# Side-chain replacements in a nanobody against an ArsR-type helix-turn-helix domain

The surface this nanobody covers spans a helical face and the neighboring strands and loop, mixing charged groups with exposed aromatic rings. The target is an HTH arsR-type domain-containing protein from Halobacteriales.

Target sequence: MVRDLADDAPELQDVLDALDDPACRRIIMELRDPMTARELADATDIPLSTLYRKLDMLSEASLVDERTEIREDGHHTSRYRITVESVNISLTDDREFDVSIDRPPETTDERLERLWTEVRKET

Starting nanobody: QVQLQESGGGLVQTGGSLRLSCKASGRDSYGYAYAWSRQAPGKQREFVASISGIGGTTYYSGSVKGRFTVSRDNAKETVYLQMNDLKPEDSAVYYCAAREDGSLSSFLDDYDYWGRGTQVTVSS

This is the structural model for those sequences.
Amino acid sequence: MVRDLADDAPELQDVLDALDDPACRRIIMELRDPMTARELADATDIPLSTLYRKLDMLSEASLVDERTEIREDGHHTSRYRITVESVNISLTDDREFDVSIDRPPETTDERLERLWTEVRKET
Amino acid sequence: QVQLQESGGGLVQTGGSLRLSCKASGRDSYGYAYAWSRQAPGKQREFVASISGIGGTTYYSGSVKGRFTVSRDNAKETVYLQMNDLKPEDSAVYYCAAREDGSLSSFLDDYDYWGRGTQVTVSS
């Protein structure tokens, strides 16, 4: 009776729904670097409430995720970033559609943070 | 304008549970962050818990962490605070707040809209 494991791969329909949406595609194209929802709304000229609905679609499709930053004064700020470099859709031998998402390469900032964490652990 | 209406307060014995609700209405508030605060007589209003807009990330004050759970139902435009293992120190008026910036915050002055509050009383 075990429920399916948390799905690393998104559902095909969720990916297709997100990529079919012009606003979702505009958001993806704007996300060169992590951005807040307000910054995205300004950059895309999409009203804030609509932008949030599109971000939800993108998150369900595993194309975007949210990162929460904690500033030293205790404030939290959320930024959204792209979690996809490419989307692959194929027809399997069993005649089922399969979707897979390739993640972007590690950035220099992410690499430096990982290396800093490694140094801290050894000291 | 977003209007917030809290409900679910009442009288409960020490160790009991209550679930508070905060219903948002007026303007579409999809993606807003929400917080709960409380104010006991003679004390300043204090932060209790918050939840971010899209990601659903939560944050709790130390005094309630492990006993309270904040959650949301976007379809109903409602935020909840499940309060377990209640103590007399939890007695207060509880207020719901919303922030257009969907990032959660423990700073109450970051919140744009506030409800009228609901009374929670925990008896010894």

Numbering is sequential along each chain, with no antibody scheme. At the start, the binder's CDR1 lies against target Tyr52, Arg53 and Asp56, with CDR2 alongside, while CDR3 reaches target Arg38 and the stretch from Asp73 to Ser78.

All structures and outcomes here come from computational prediction, and none has been measured. Each mutant is compared with the parent sequence, meaning the best design up to that point.

## Tyr59Asn + Gly102Tyr

This mutant ranks lower than the parent sequence. Binder Tyr59 in CDR2 has no steady contact to lose, while Gly102 in CDR3 hydrogen-bonds through its backbone to target Tyr52. A ring may crowd that close approach, but the mutant has no reliable pose, and either replacement could be responsible.

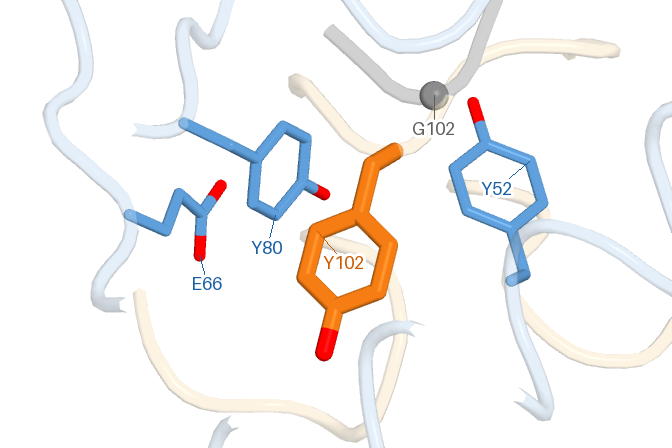
Gly102Tyr near target Tyr52, Glu66 and Tyr80, with the old residue in gray, the new in orange and the target's residues in blue. Here and below, any dashes link polar atoms that lie close in one sampled model; a bond that most other predictions lack is treated as absent in the text.

## Ser52Gly + Ser106Asn

The pair scores about level with the parent sequence. Binder Ser52 only grazes target Glu66 and Ser78, and glycine makes no lasting contact. Position 106 trades a faint touch on target Gly74 for one on His76. Elsewhere, binder Asp101 gains a hydrogen bond and packing with target Thr77 while Leu104 leaves target His76, changes that may offset each other.

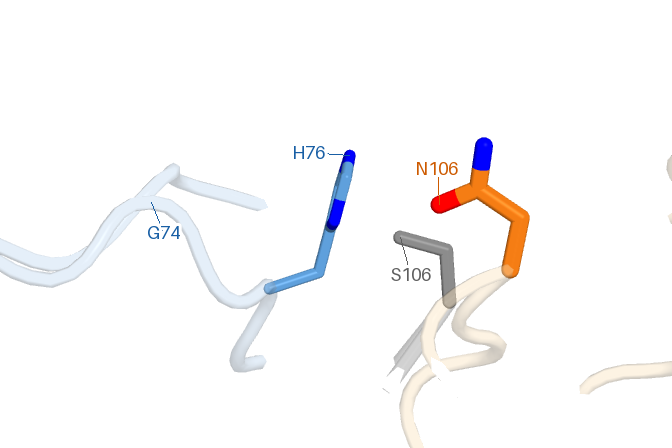
Ser106Asn with target Gly74 and His76.

## Thr57Gly + Tyr59Phe

Predicted binding is essentially unchanged. In the parent sequence, binder Thr57 brushes target Glu66 and Thr68, and Tyr59 has no steady partner, so there seems little to lose. The mutant's placement is uncertain, which limits the interpretation.

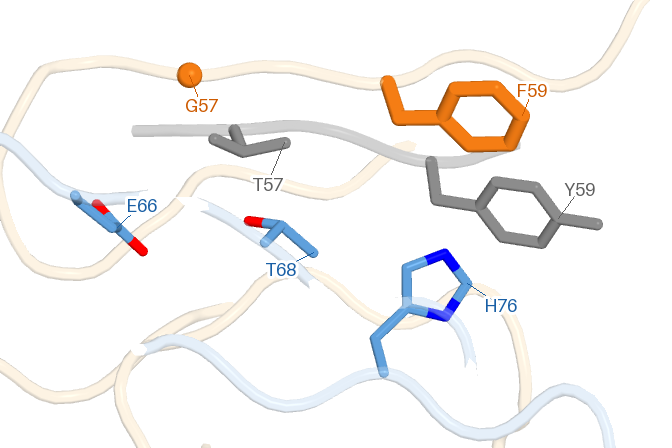
Thr57Gly and Tyr59Phe with target Glu66, Thr68 and His76.

## Gly31Gln

This CDR1 replacement is predicted to diminish binding. Binder Gly31 sits just within reach of target Tyr52, and with glutamine the complex cannot be placed confidently. There may be too little room for a long side chain beside the helix.

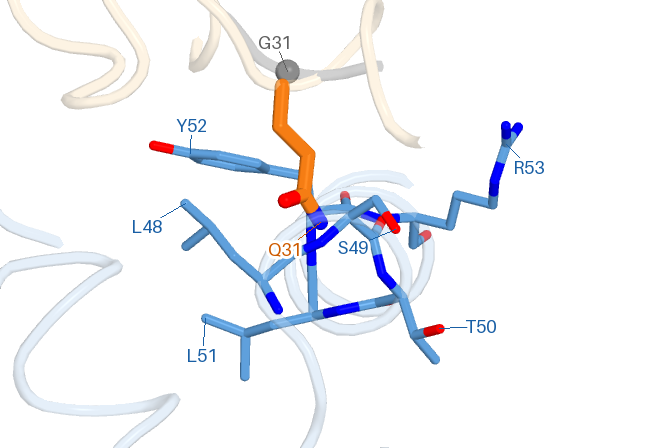
Gly31Gln laid onto the parent's pose, with target residues Leu48 through Arg53.

## Gly31Leu

Leucine at the same position is expected to reduce affinity. Again, glycine's light touch on target Tyr52 gives way to an uncertain pose. Since polar and hydrophobic side chains both lose, the likelier issue is size, or a backbone shape that glycine adopts more easily.

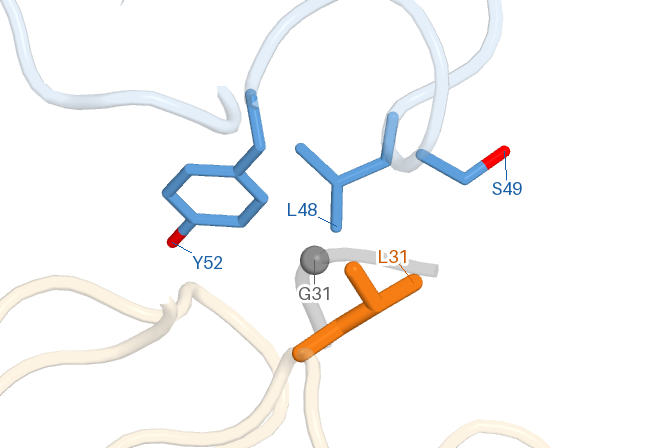
Gly31Leu with target Leu48, Ser49 and Tyr52.

## Gly56Ile

The ranking hardly moves. Binder Gly56 in CDR2 only skims target Glu66, and the isoleucine mutant has no dependable pose, so the contacts cannot explain why the added bulk is tolerated.

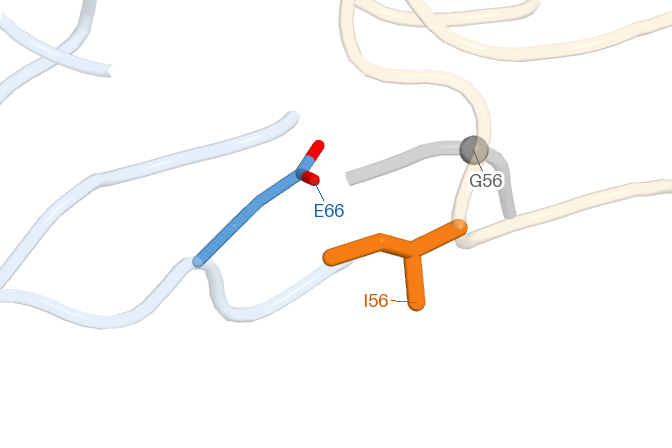
Gly56Ile laid onto the parent's pose, beside target Glu66.

## Asp28Ala + Phe107Ile

Together these score below the parent sequence. Binder Asp28 rests on target Ser49 and forms a salt bridge with Arg53, while binder Phe107 lies against target Asp73 and His75. The mutant gives up both the charge and the flat ring, and its pose is unresolved. Either loss could matter.

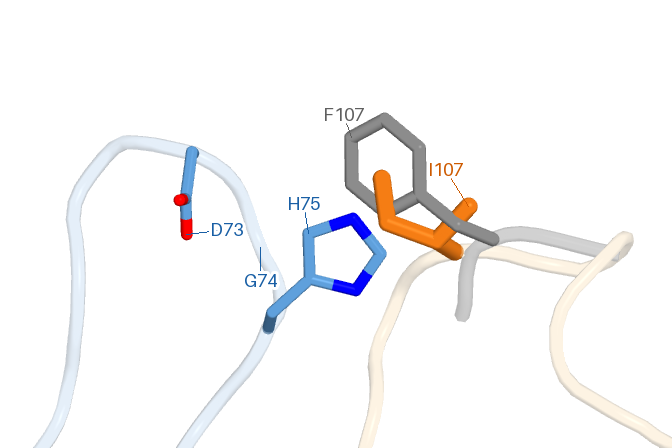
Phe107Ile with target Asp73, Gly74 and His75.

## Ser106Asn

On its own, this replacement leaves expected affinity about the same. Binder Ser106 makes marginal contact with target Gly74, and asparagine finds no steady partner. Together with the earlier pair, this suggests that the side chain contributes little in this pose. The starting design remains the parent sequence.

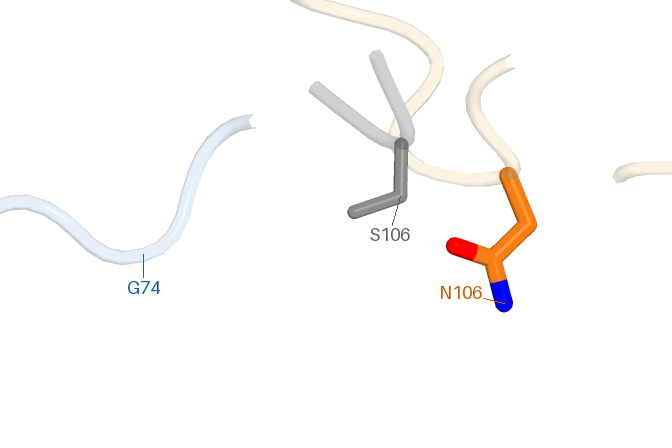
Ser106Asn beside target Gly74.

## Tyr30Gln + Gly55Trp

This combination is predicted to boost binding and becomes the parent sequence. Binder Tyr30 packs against target Tyr52, Arg53 and Asp56 and hydrogen-bonds to Asp56, none of which glutamine maintains. At position 55, a glycine that scarcely reaches target Glu66 becomes an indole lying across Ser59, Asp65 and Glu66. Even polar residues offer carbon and backbone surface for a broad ring to cover.

The pose also shifts. Binder framework residue Phe47 now packs against target His76, binder Ser50 hydrogen-bonds to that histidine, and binder Thr57 bonds to target Glu66. The binder loses its Asp28 salt bridge to Arg53, its Gly102 bond to Tyr52 and its Ser103 packing on Thr77. Tryptophan is a plausible source of the gain, though this pair does not isolate it.

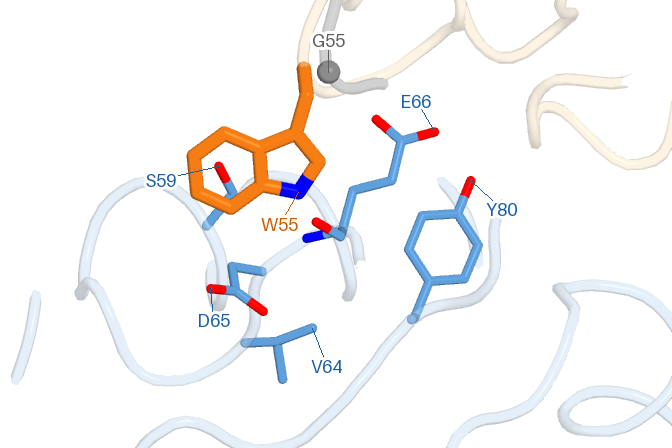
Gly55Trp with target Ser59, Val64, Asp65, Glu66 and Tyr80.

## Ser50Asn

The mutant ranks higher, so Asn50 is carried forward. Both serine and asparagine at this CDR2 position hydrogen-bond to target His76, and the differences lie elsewhere. Binder Ile54 gains packing on target Tyr52 as binder Tyr32 loses it, and the backbones of binder Gly102 and Ser103 bond to target Tyr52 and Tyr80, respectively. The longer amide may keep hold of His76 while letting the loops settle better.

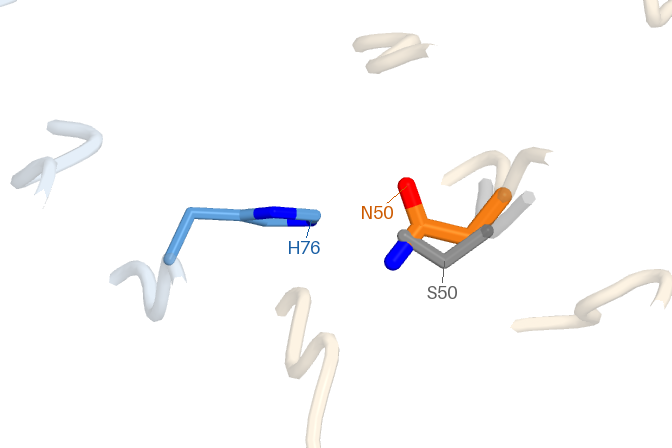
Ser50Asn beside target His76.

## Tyr59Phe + Ser103Arg

These replacements are expected to reduce affinity sharply. In the parent sequence, binder Tyr59 now lies against target Ile70 and His76. Binder Ser103 hydrogen-bonds to the backbone of target Ser78 and, through its own backbone, to Tyr80. The mutant has no trustworthy pose. Arginine may be too large for serine's niche, but the missing tyrosine hydroxyl could also contribute.

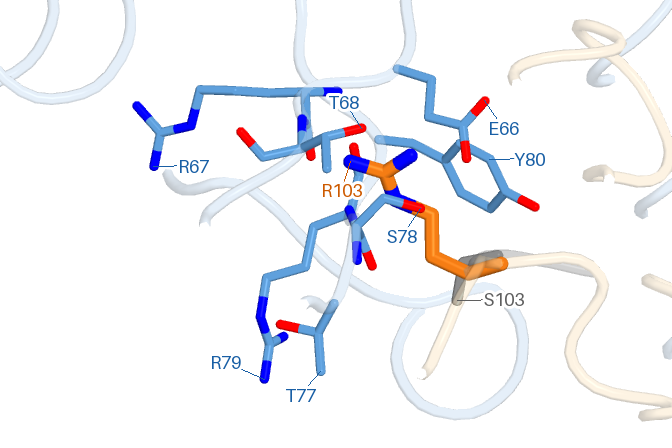
Ser103Arg laid onto the parent's pose, with target residues including Glu66, Thr77, Ser78 and Tyr80.

## Tyr59Arg

Arginine here scores far below the parent sequence. The binder's ring against target Ile70 and His76 is gone, and no confident arrangement emerges. A flexible, charged side chain is probably a poor match for this partly hydrophobic patch.

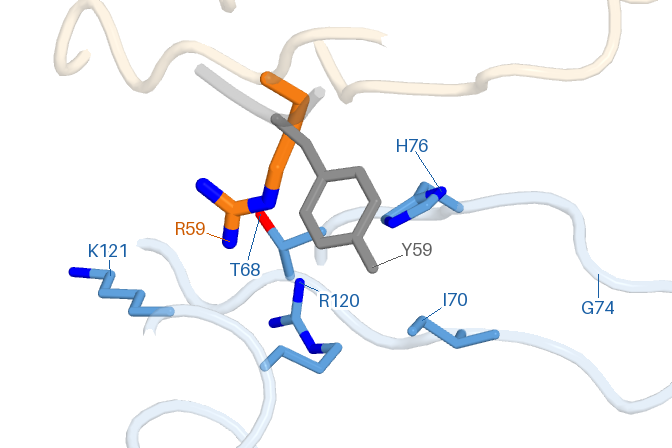
Tyr59Arg with target Thr68, Ile70, His76, Arg120 and Lys121.

## Tyr59Leu

With leucine, the design ranks about the same, and the parent sequence keeps tyrosine. Binder Leu59 preserves the packing on target Ile70 and His76 and also reaches Thr68 and Lys121. Binder Tyr32 returns to target Tyr52, but Ile54 leaves target Asp56, and the backbone bonds from binder Gly102 and Ser103 disappear. Nonpolar packing appears to matter more here than aromaticity.

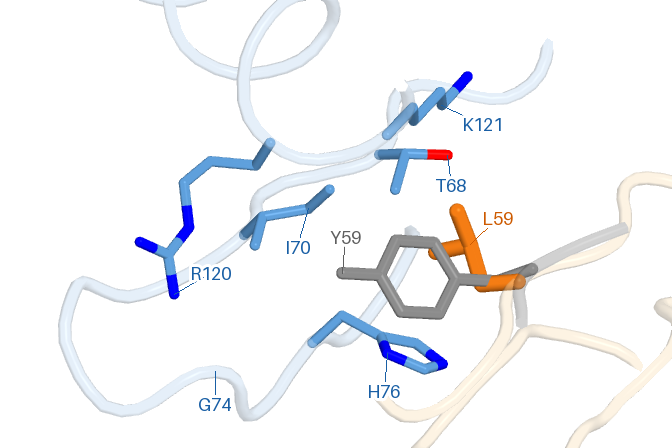
Tyr59Leu with target Thr68, Ile70, His76, Arg120 and Lys121.

## Gln30Tyr

Restoring the original tyrosine is expected to enhance affinity, and it joins the parent sequence. Binder Gln30 has no stable contact, whereas the ring again packs against target Tyr52, Arg53 and Asp56 and hydrogen-bonds to Asp56. Binder Ser103 also gains packing on target Tyr80. This suggests that the earlier pair improved through Trp55 and in spite of Gln30.

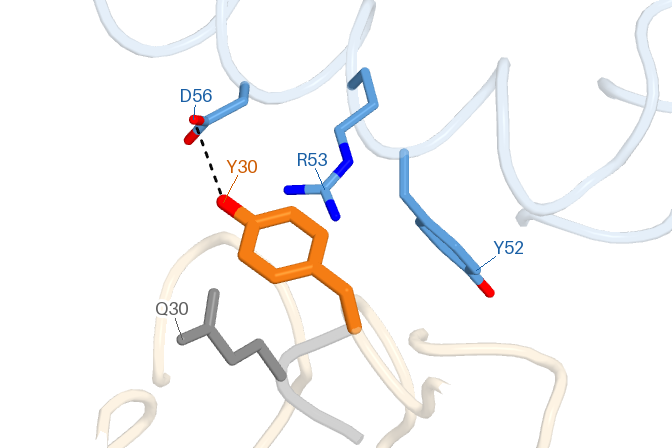
Gln30Tyr with target Tyr52, Arg53 and Asp56.

## Tyr59Asn + Asp101Ser

The double mutant is predicted to diminish binding greatly. Binder Asp101 hydrogen-bonds to target Thr36 and the backbone of Ala37 and Arg38, and packs against the latter two. A carboxylate suits the exposed backbone NH groups at the start of a helix, and serine is shorter and neutral. Asn59 also removes the ring that covers target Ile70 and His76. The pose is uncertain, and the two effects cannot be separated.

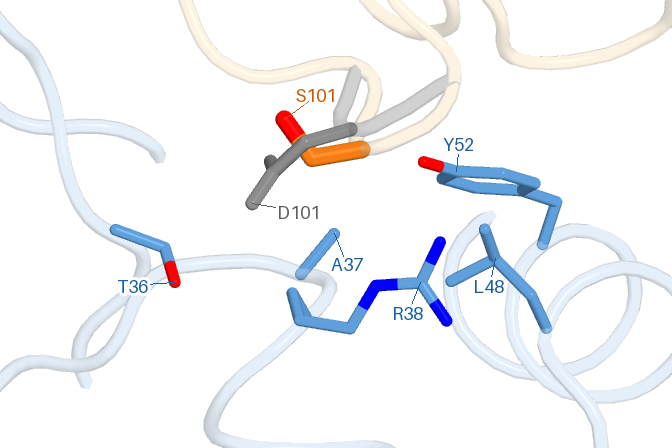
Asp101Ser laid onto the parent's pose, with target Thr36, Ala37, Arg38, Leu48 and Tyr52.

## Ser103His

Histidine ranks far lower. Binder Ser103 nestles against target Tyr80 and bonds to it through the backbone, while the mutant cannot be positioned reliably. This single replacement suggests that the site has little room for bulk, which would also fit the earlier mutant containing Arg103.

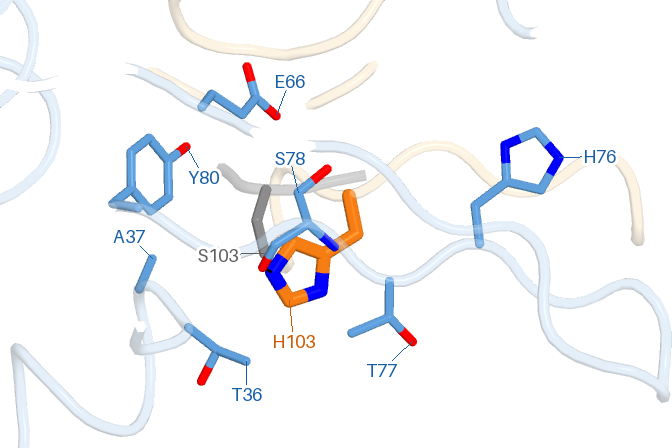
Ser103His with target residues including Glu66, Thr77, Ser78 and Tyr80.

## Asn50His + Glu100Trp

This mutant falls well below the parent sequence, scoring much worse. Binder Asn50 hydrogen-bonds to target His76, and binder Glu100 forms a salt bridge with target Arg38 and a backbone bond to Tyr52. Tryptophan cannot supply that charge pairing, and histidine changes the geometry at His76. With no settled pose, neither can be singled out.

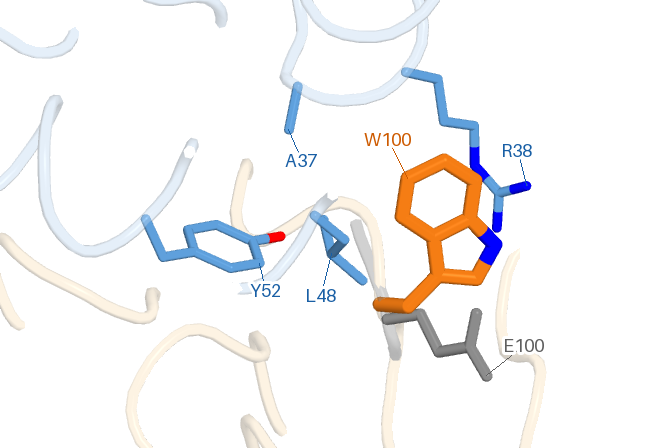
Glu100Trp with target Ala37, Arg38, Leu48 and Tyr52.

## What this target wants from a binder

The best design is the starting nanobody with Ser50Asn + Gly55Trp. It ranks far higher than the start, and its predicted interface is confident.

Final sequence: QVQLQESGGGLVQTGGSLRLSCKASGRDSYGYAYAWSRQAPGKQREFVANISGIWGTTYYSGSVKGRFTVSRDNAKETVYLQMNDLKPEDSAVYYCAAREDGSLSSFLDDYDYWGRGTQVTVSS

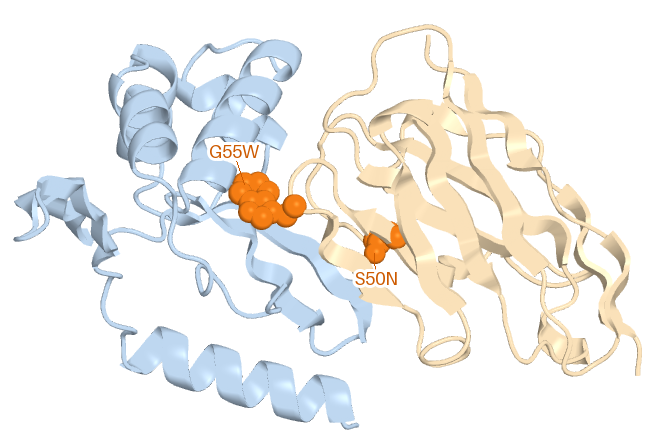
The whole final complex, with the target in pale blue, the binder in pale orange and the side chains that differ from the start as orange spheres.

The predictions favor large aromatic side chains at binder positions 30 and 55. Tyr30 covers target Tyr52, Arg53 and Asp56, while Trp55 spreads over target Leu55, Ser59, Val64, Asp65, Glu66 and Tyr80 and hydrogen-bonds to Ser59. Binder Ile54 adds packing along the helix. Around target His76, they favor asparagine at binder position 50 and tyrosine or leucine at 59, supported by framework Phe47.

The modelled interface also pairs binder Asp28 with target Arg53, Glu100 with Arg38, and Asp101 with the helix start at Thr36 to Arg38. Binder Phe107 lies against target Arg71, His75 and Thr77. These four look worth keeping, although each was replaced only as part of a pair. Binder Leu104 and Ser106 add backbone hydrogen bonds to the target strand, and Ser52 and Thr57 bond to target Glu66.

Close to the target, the predictions favor small residues: glycine at binder position 31, serine at 103 and, less certainly, glycine at 102. Avoid bulk at those sites, arginine at 59 and glutamine in place of Tyr30.